A histidine on a strand of the ribosome hibernation promoting factor from Xanthomonadales lies among hydrophobic side chains, with charged residues farther out. This patch is the target site for a helical minibinder of 87 residues.

Target sequence: MQIQISGQHIQVTPALRERVEQQIGRFERLFDNITGLDVVLSVDKAEHKAGGTLHCSGTRLHAEGHARLQDGTISDRMYAAIDEMVTKLADQLKKHKEKLKDHHNAEGREARAAVE

Starting binder: SALEDRIDAVYDEYIVQLNVSLNKLGAEEEARRRGTPPDLEPRPGYSARQRELLGKSLDELDAAMRALVREYRRLERELDEAERRAA

Here is the predicted structure of the unmutated complex.
């Protein structure tokens, strides 16, 4: 899997890169057909955002995590935004995986019906 | 304008402090997992200012960043008012 991480008004530090890679590595085990991930980390007017586009098997999944000034320390907010982004992507992957299983089951039922 | 220059300077300082803070937080989290002291060596390319900030605690950096955000917002309101009067 290829991972690209960029920053808008923020340096992508080794710590931030490591957080993204650790979080993504956890759901790579859930879905084998992930080809790439593009992450943009940004800060605008003290709002922290992590946007991720996940590429898997001809499909693109996109999610954003956000953190506001009132949520804990300012430093914790970028990490919280990353975690939220990953959680949303993981949820979308699970739903995508379940649709693939339902499609296979539907194809099996159609084949049996055609014999009958 | 001088007001725009001040806004830029406050924002730039906030971003510098934020990036140092994120490095410190990541190093402290990793050290906690290992049971070792955190690795707080300056990153390659750190400026003299970034090295100075690395010596501050996360709490000190957070307080400074909150003050910078308040000043940034104050200056933005002042700029918006000045632009409305000029229009």
């Amino acid at each position: 899997m290829q991972i690209q991480i960029s920053g808008q008004h923020i340096q992508v530090t080794p710590a931030l890169r490591e957080r993204v890679e650790q979080q993504i590595g956890r759901f790579e085990r859930l879905f084998d057909n992930i080809t790439g991930l593009d992450v943009v980390l940004s800060v605008d007017k003290a709002e922290h955002k992590a946007g991720g586009t996940l590429h898997c098997s001809g499909t693109r999944l996109h999610a954003e995590g956000h953190a506001r000034l009132q949520d804990g320390t300012i430093s914790d907010r970028m990490y919280a935004a990353i975690d939220e982004m990953v959680t949303k992507l993981a949820d979308q992957l699970k739903k995508h995986k379940e649709k693939l299983k339902d499609h296979h089951n539907a194809e099996g039922r159609e084949a049996r019906a055609a014999v009958e | 304008s001088a007001l725009e220059d001040r806004i830029d300077a406050v924002y730039d300082e906030y971003i510098v402090q934020l990036n140092v803070s994120l490095n410190k937080l990541g190093a402290e989290e990793e050290a906690r997992r290992r049971g070792t002291p955190p690795d707080l060596e300056p990153r390659p390319g750190y400026s003299a200012r970034q090295r100075e900030l690395l010596g501050k605690s996360l709490d000190e950096l957070d307080a400074a960043m909150r003050a910078l955000v308040r000043e940034y917002r104050r200056l933005e309101r002042e700029l918006d008012e000045a632009e409305r009067r000029a229009a």

All structures and effects on binding here are a prediction model's presumably reasonable guesses, not measurements. Each round mutates the current lead, initially the starting binder, and mutations carry forward only when the variant takes the lead.

## Round 1: R73Y

Problem: Binder Arg73, on helix 3, only grazes target Leu69. What does a tyrosine do here?

Solution: R73Y is predicted to be harmless but no better, so the lead stands. The ring rests against target Lys45, while binder Val69 loses target Ala46, perhaps an even trade.

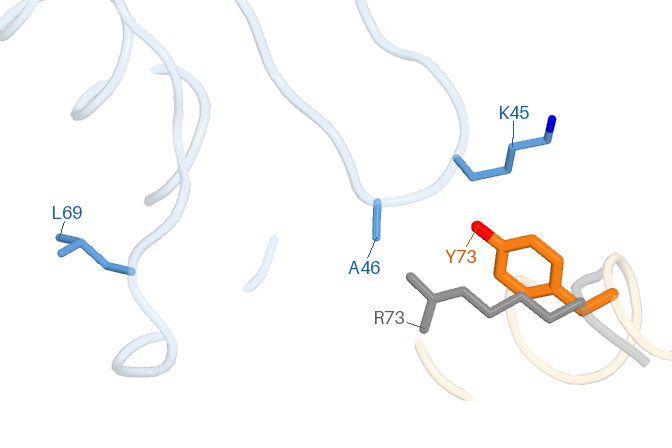
R73Y, with the old side chain gray, the new one orange, and target Lys45, Ala46 and Leu69 blue. Only one of the repeated predictions is pictured each time, with dashes for its possible hydrogen bonds; the text follows the consensus of the predictions, so the two can differ.

## Round 2: S21R

Problem: Binder Ser21, on helix 1, brushes target Ser75. How does a long, charged arginine fare?

Solution: It is predicted to impair binding. The variant cannot be placed reliably, possibly because this spot has room only for a small residue.

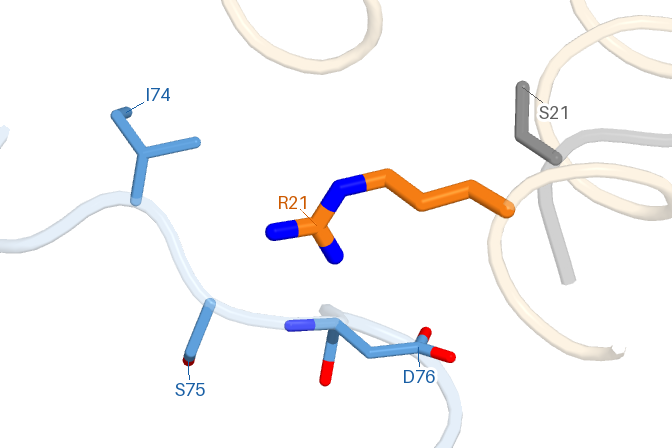
S21R beside target Ile74, Ser75 and Asp76.

## Round 3: Y14A

Problem: On helix 1, binder Tyr14 hydrogen-bonds to the target's strand histidine, His48, and leans on its Ile74. What follows from trimming it to alanine?

Solution: The variant is predicted to bind more weakly. Its pose is uncertain, but a methyl group can supply neither the hydrogen bond nor the ring's broad surface.

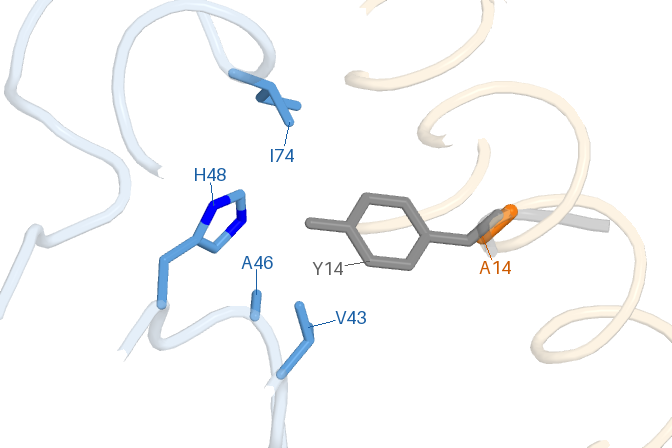
Y14A laid onto the earlier design's pose, near target His48 and Ile74.

## Round 4: L22V+D62Y

Problem: Binder Leu22, on helix 1, touches target Ile10 and Ser75. Binder Asp62, on helix 3, meets target Thr73 and hydrogen-bonds to the Ile74 backbone. What if they become valine and tyrosine?

Solution: The pair is expected to hurt. No dependable pose emerges, and either valine's shorter reach or the loss of aspartate's hydrogen bond could be responsible.

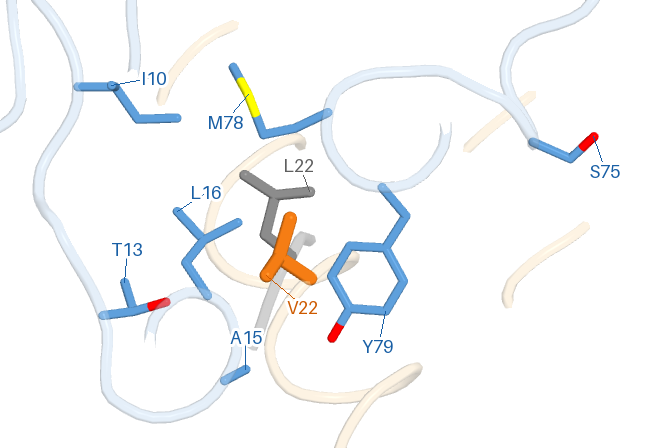
L22V among target Ile10, Ser75, Met78 and Tyr79.

## Round 5: L18D+G26I

Problem: On helix 1, binder Leu18 nestles against target Ile10, Val43 and His48, while binder Gly26 skims target Ala15 and Tyr79. How do aspartate and isoleucine compare?

Solution: Together they are predicted to be harmful. The geometry is unresolved. Burying a charge among hydrophobic groups is probably costly, though the added bulk at position 26 may also matter.

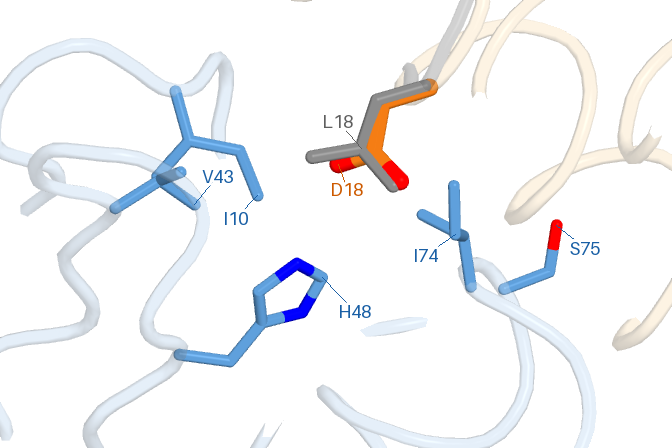
L18D laid onto the earlier design's pose, near target Ile10, Val43 and His48.

## Round 6: Y14W

Problem: Binder Tyr14 spans target His48 and Ile74. What happens with the larger ring of tryptophan?

Solution: Y14W is predicted to impair binding, and no clear pose results. Since alanine also falls short, the site seems to prefer tyrosine's particular size and hydroxyl placement.

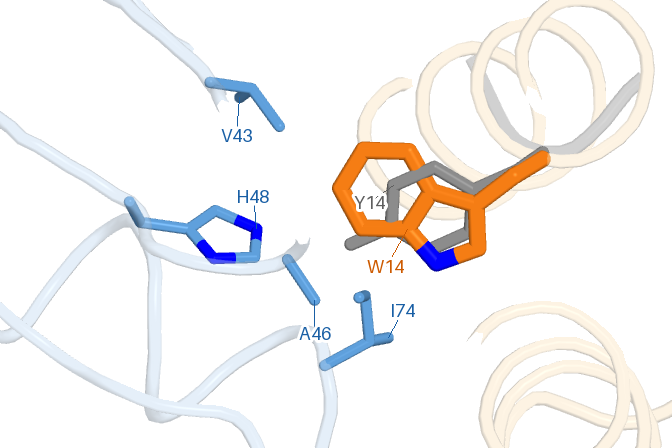
Y14W with target Val43, Ala46, His48 and Ile74.

## Round 7: L25H

Problem: Binder Leu25, on helix 1, lies against Ser75, Asp76 and Tyr79 of a target helix. What does histidine change?

Solution: This variant is predicted to bind more tightly and becomes the current lead. His25 still contacts target Ser75 and Tyr79 and now hydrogen-bonds to Asp76. A polar ring probably suits this polar surface better than a hydrocarbon does.

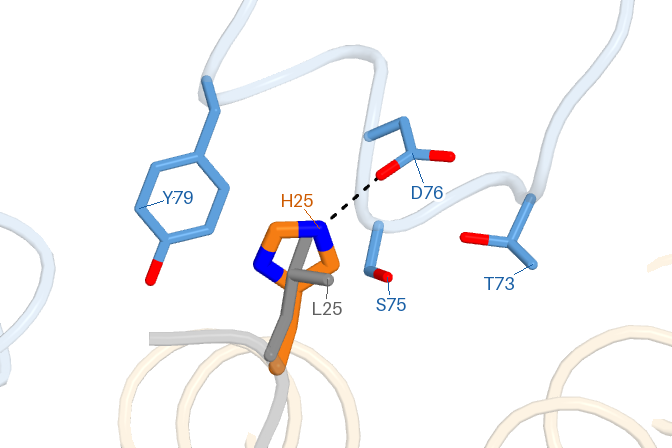
L25H beside target Ser75, Asp76 and Tyr79.

## Round 8: I15N

Problem: Binder Ile15, on helix 1, rests on His9 in a target loop. How does polar asparagine do?

Solution: The mutation is expected to hurt. With no trustworthy structure to inspect, lost hydrophobic packing is a plausible guess.

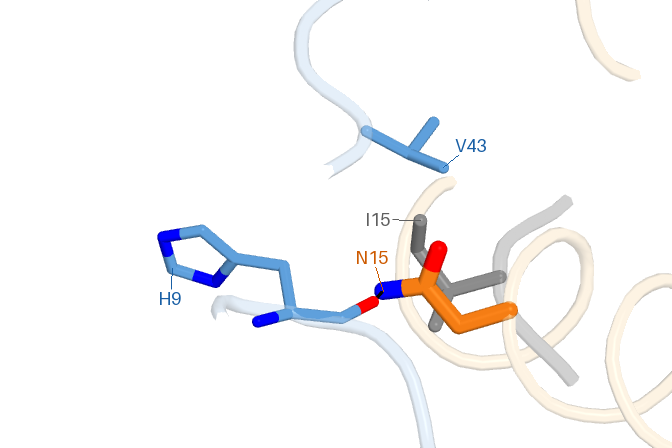
I15N near target His9 and Val43.

## Round 9: L18F

Problem: In the current lead, binder Leu18 contacts the target's strand residues Val43 and His48. What does phenylalanine bring?

Solution: L18F is predicted to be harmful. The binder's placement is doubtful, and the rigid ring may be too bulky for leucine's space.

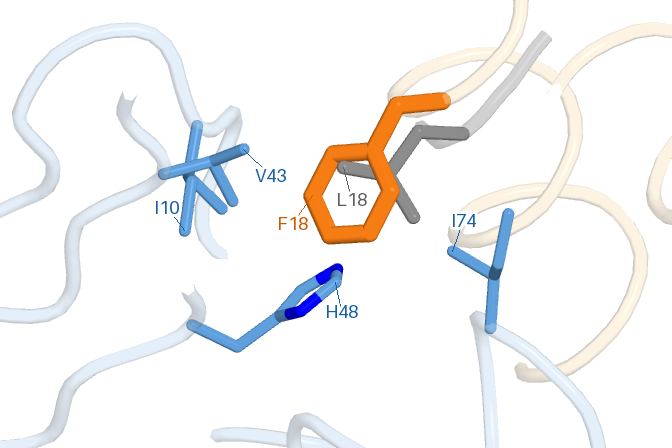
L18F among target Ile10, Val43, His48 and Ile74.

## Round 10: L22N

Problem: Binder Leu22 now touches target Ser75, Met78 and Tyr79, with a backbone hydrogen bond to that tyrosine. What is the effect of asparagine?

Solution: The variant is predicted to bind far more weakly. It has no settled pose, but an amide probably pays to shed water here while replacing little of leucine's hydrophobic contact.

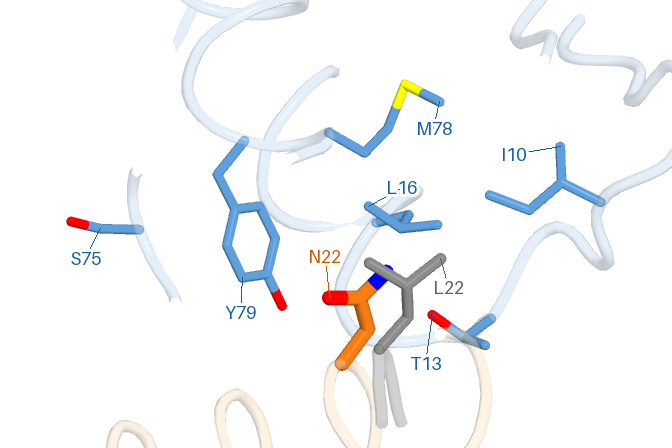
L22N with target Ser75, Met78 and Tyr79.

## Round 11: H25W

Problem: Binder His25 touches target Ser75 and Tyr79 and hydrogen-bonds to Asp76. How does tryptophan, another ring with a donor, compare?

Solution: H25W is predicted to impair binding. Its contacts cannot be read reliably, though the larger ring may crowd the site or misplace the donor.

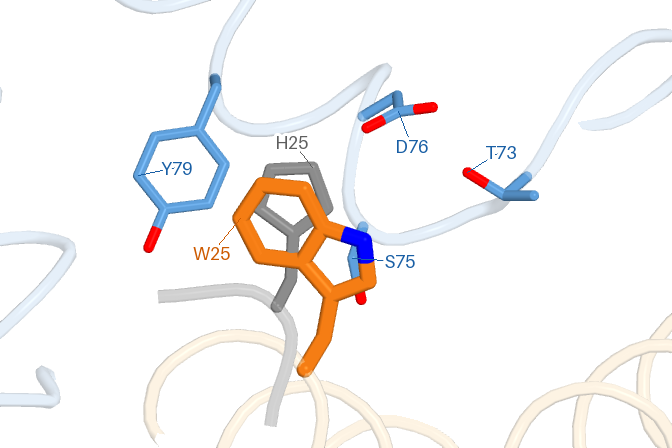
H25W beside target Ser75, Asp76 and Tyr79.

## Round 12: E30R

Problem: Binder Glu30, on helix 1, sits close to Glu18 on a target helix. What comes of reversing the binder's charge here?

Solution: E30R is predicted to improve binding and is carried forward. Arg30 forms a salt bridge with target Glu18 and lies against Ala15. Turning repulsion into attraction is the likely reason.

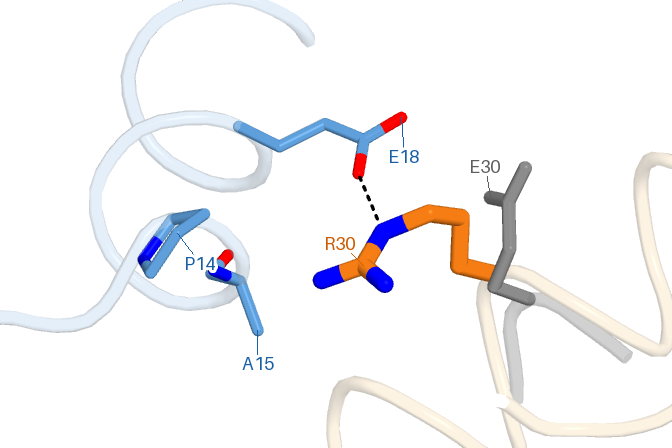
E30R near target Pro14, Ala15 and Glu18.

## Round 13: L18F

Problem: With Arg30 in the binder, its Leu18 contacts target Ile10, Val43 and His48. How does phenylalanine fare in this background?

Solution: It is expected to hurt badly. The ring keeps those partners and reaches target Ile74 and Met78, while binder Leu22 loses target Ile10. Extra contacts need not mean a better fit, and the ring may be displacing its neighbors.

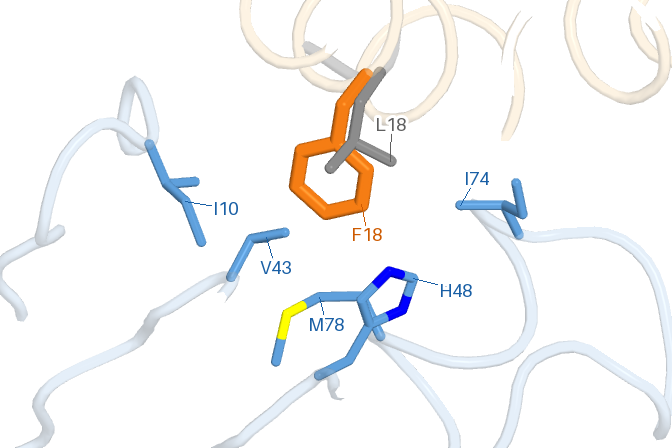
L18F among target Ile10, Val43, His48, Ile74 and Met78.

## Round 14: R33T+R66Y

Problem: Binder Arg33, on helix 1, hardly reaches target Gln22. Binder Arg66, on helix 3, hydrogen-bonds to the target's Gly72 backbone and touches Ile74, near the like-charged Arg77. What do threonine and tyrosine do?

Solution: The combination is predicted to impair binding. Thr33 makes no lasting contact. Tyr66 keeps target Gly72 and Ile74 and adds a hydrogen bond to the Gln70 backbone, but binder Tyr14 slips off Ile74. That loss may matter, though neither mutation can be singled out.

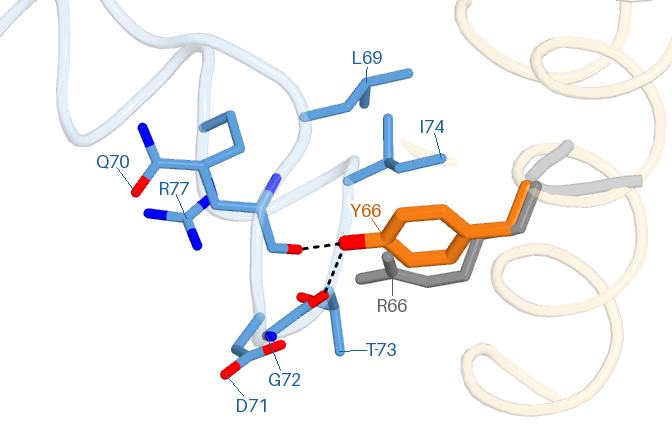
R66Y with target Gln70, Gly72, Ile74 and Arg77.

## Round 15: L18Y

Problem: Binder Leu18 still sits against target Ile10, Val43 and His48. What about tyrosine, a ring with a hydroxyl?

Solution: L18Y is predicted to be very harmful. No reliable arrangement is found, and excess bulk is again the suspected cause, perhaps compounded by the polar tip.

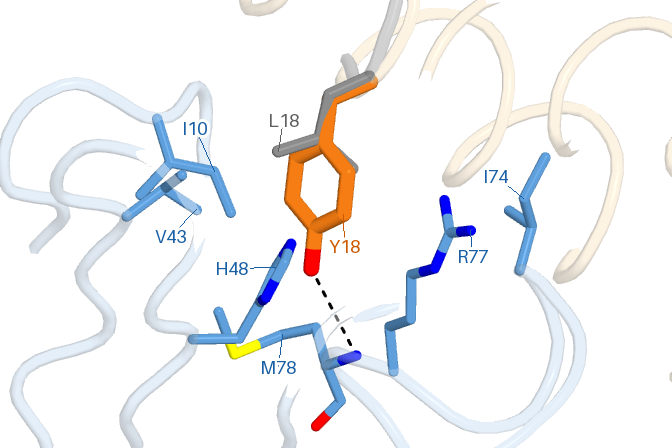
L18Y among target Ile10, Val43, His48 and Met78.

## Round 16: Y11D

Problem: Binder Tyr11, on helix 1, hydrogen-bonds to the backbone of target Val43. What happens with a short, acidic aspartate?

Solution: Y11D is expected to help, giving a new lead. Asp11 touches target Lys45 and hydrogen-bonds to its backbone, and binder Asp8 gains a salt bridge to that lysine. This hold on the loop apparently outweighs the nearby negative charge of target Asp44 and binder Leu22's lost contacts with target Met78 and Tyr79.

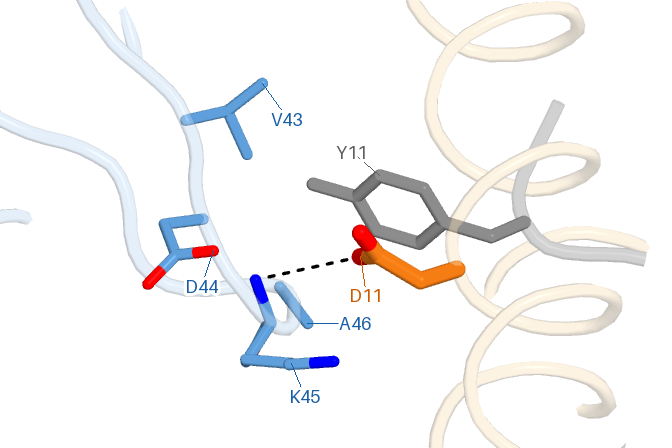
Y11D beside target Val43, Asp44, Lys45 and Ala46.

## Round 17: L18G+R33Y

Problem: Binder Leu18 touches target Val43 and His48, and binder Arg33 now forms a salt bridge with target Glu18. What if they become glycine and tyrosine?

Solution: This variant is predicted to bind much more weakly. Neither new residue keeps a steady hold on the target. An empty hydrophobic space, a helix loosened by glycine and the missing salt bridge could each contribute.

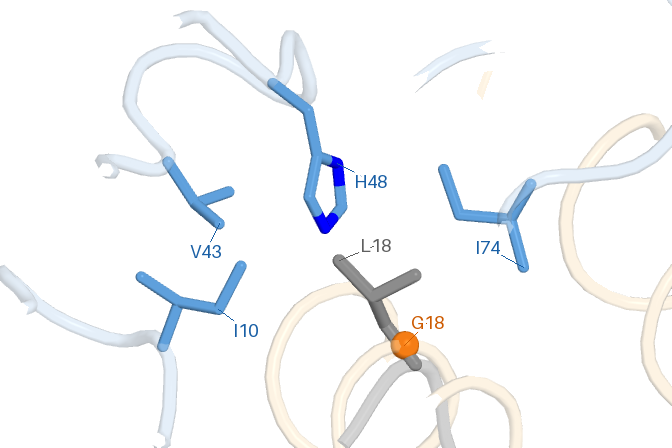
L18G near target Ile10, Val43, His48 and Ile74.

## Round 18: I15L

Problem: Binder Ile15 leans on target His9. How does its isomer leucine compare?

Solution: I15L is predicted to impair binding greatly. Leu15 touches both His9 and Val43 of the target, so its own contacts do not explain the result. Hydrogen bonds disappear from binder Asp11 to target Lys45 and from binder Ser21 to target Ser75, suggesting that the altered branching shifts the helix.

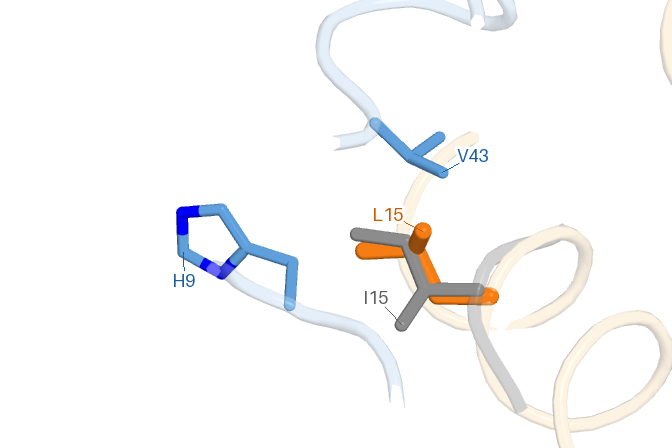
I15L with target His9 and Val43.

## Round 19: R6E+Y72L

Problem: Binder Arg6, on helix 1, has no stable target contact, and binder Tyr72, on helix 3, rests on target Lys45. What do glutamate and leucine change?

Solution: The pair is predicted to be helpful and is kept. Glu6 makes no steady contact, and Leu72 still touches target Lys45. That lysine gains a salt bridge with binder Asp11 and a backbone hydrogen bond from binder Arg73, while binder Val69 meets target Ala46. A smaller side chain may let the loop settle, or added negative charge may attract the lysine, but the effects cannot be separated.

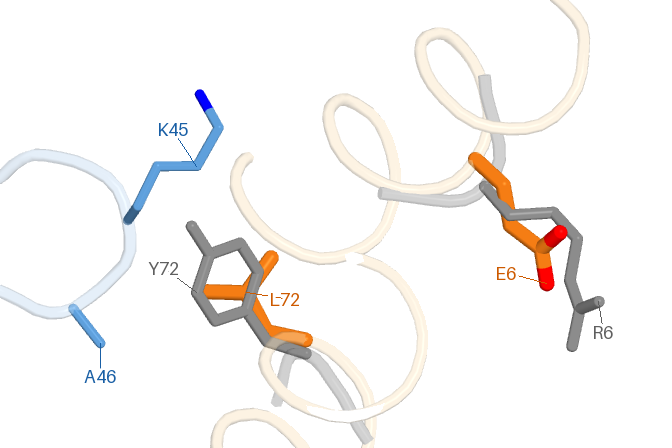
R6E+Y72L with target Lys45 and Ala46.

## What the predictions favor

The best design comes from round 19, carries R6E+Y11D+L25H+E30R+Y72L, and is predicted to bind far more tightly than the starting binder.

Final binder: SALEDEIDAVDDEYIVQLNVSLNKHGAEERARRRGTPPDLEPRPGYSARQRELLGKSLDELDAAMRALVRELRRLERELDEAERRAA

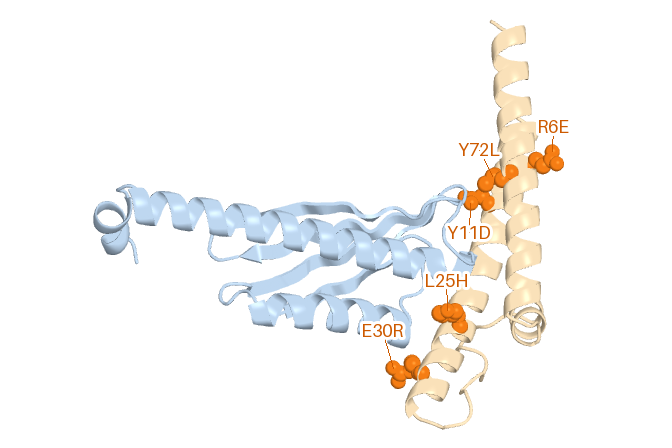
The whole final complex, with the target pale blue, the binder pale orange and side chains that differ from the start as orange spheres.

At the center of the interface, the predictions favor a closely fitted face on binder helix 1: Tyr14 against target His48 and Ile74, Ile15 against His9, Leu18 against Val43 and His48, and Leu22 against Ile10 and Ser75. From helix 3, binder Asp62, Met65 and Arg66 gather around target Ile74.

Around that center, they favor complementary polar groups: histidine at binder position 25 for target Asp76, arginine at 30 for target Glu18, and aspartates at 8 and 11 for target Lys45, with binder Leu72 alongside. They argue against aromatic rings at binder position 18, tryptophan at 14 or 25, arginine at 21, and shrinking the central side chains or making them polar. At position 15, even a change of branching is best avoided.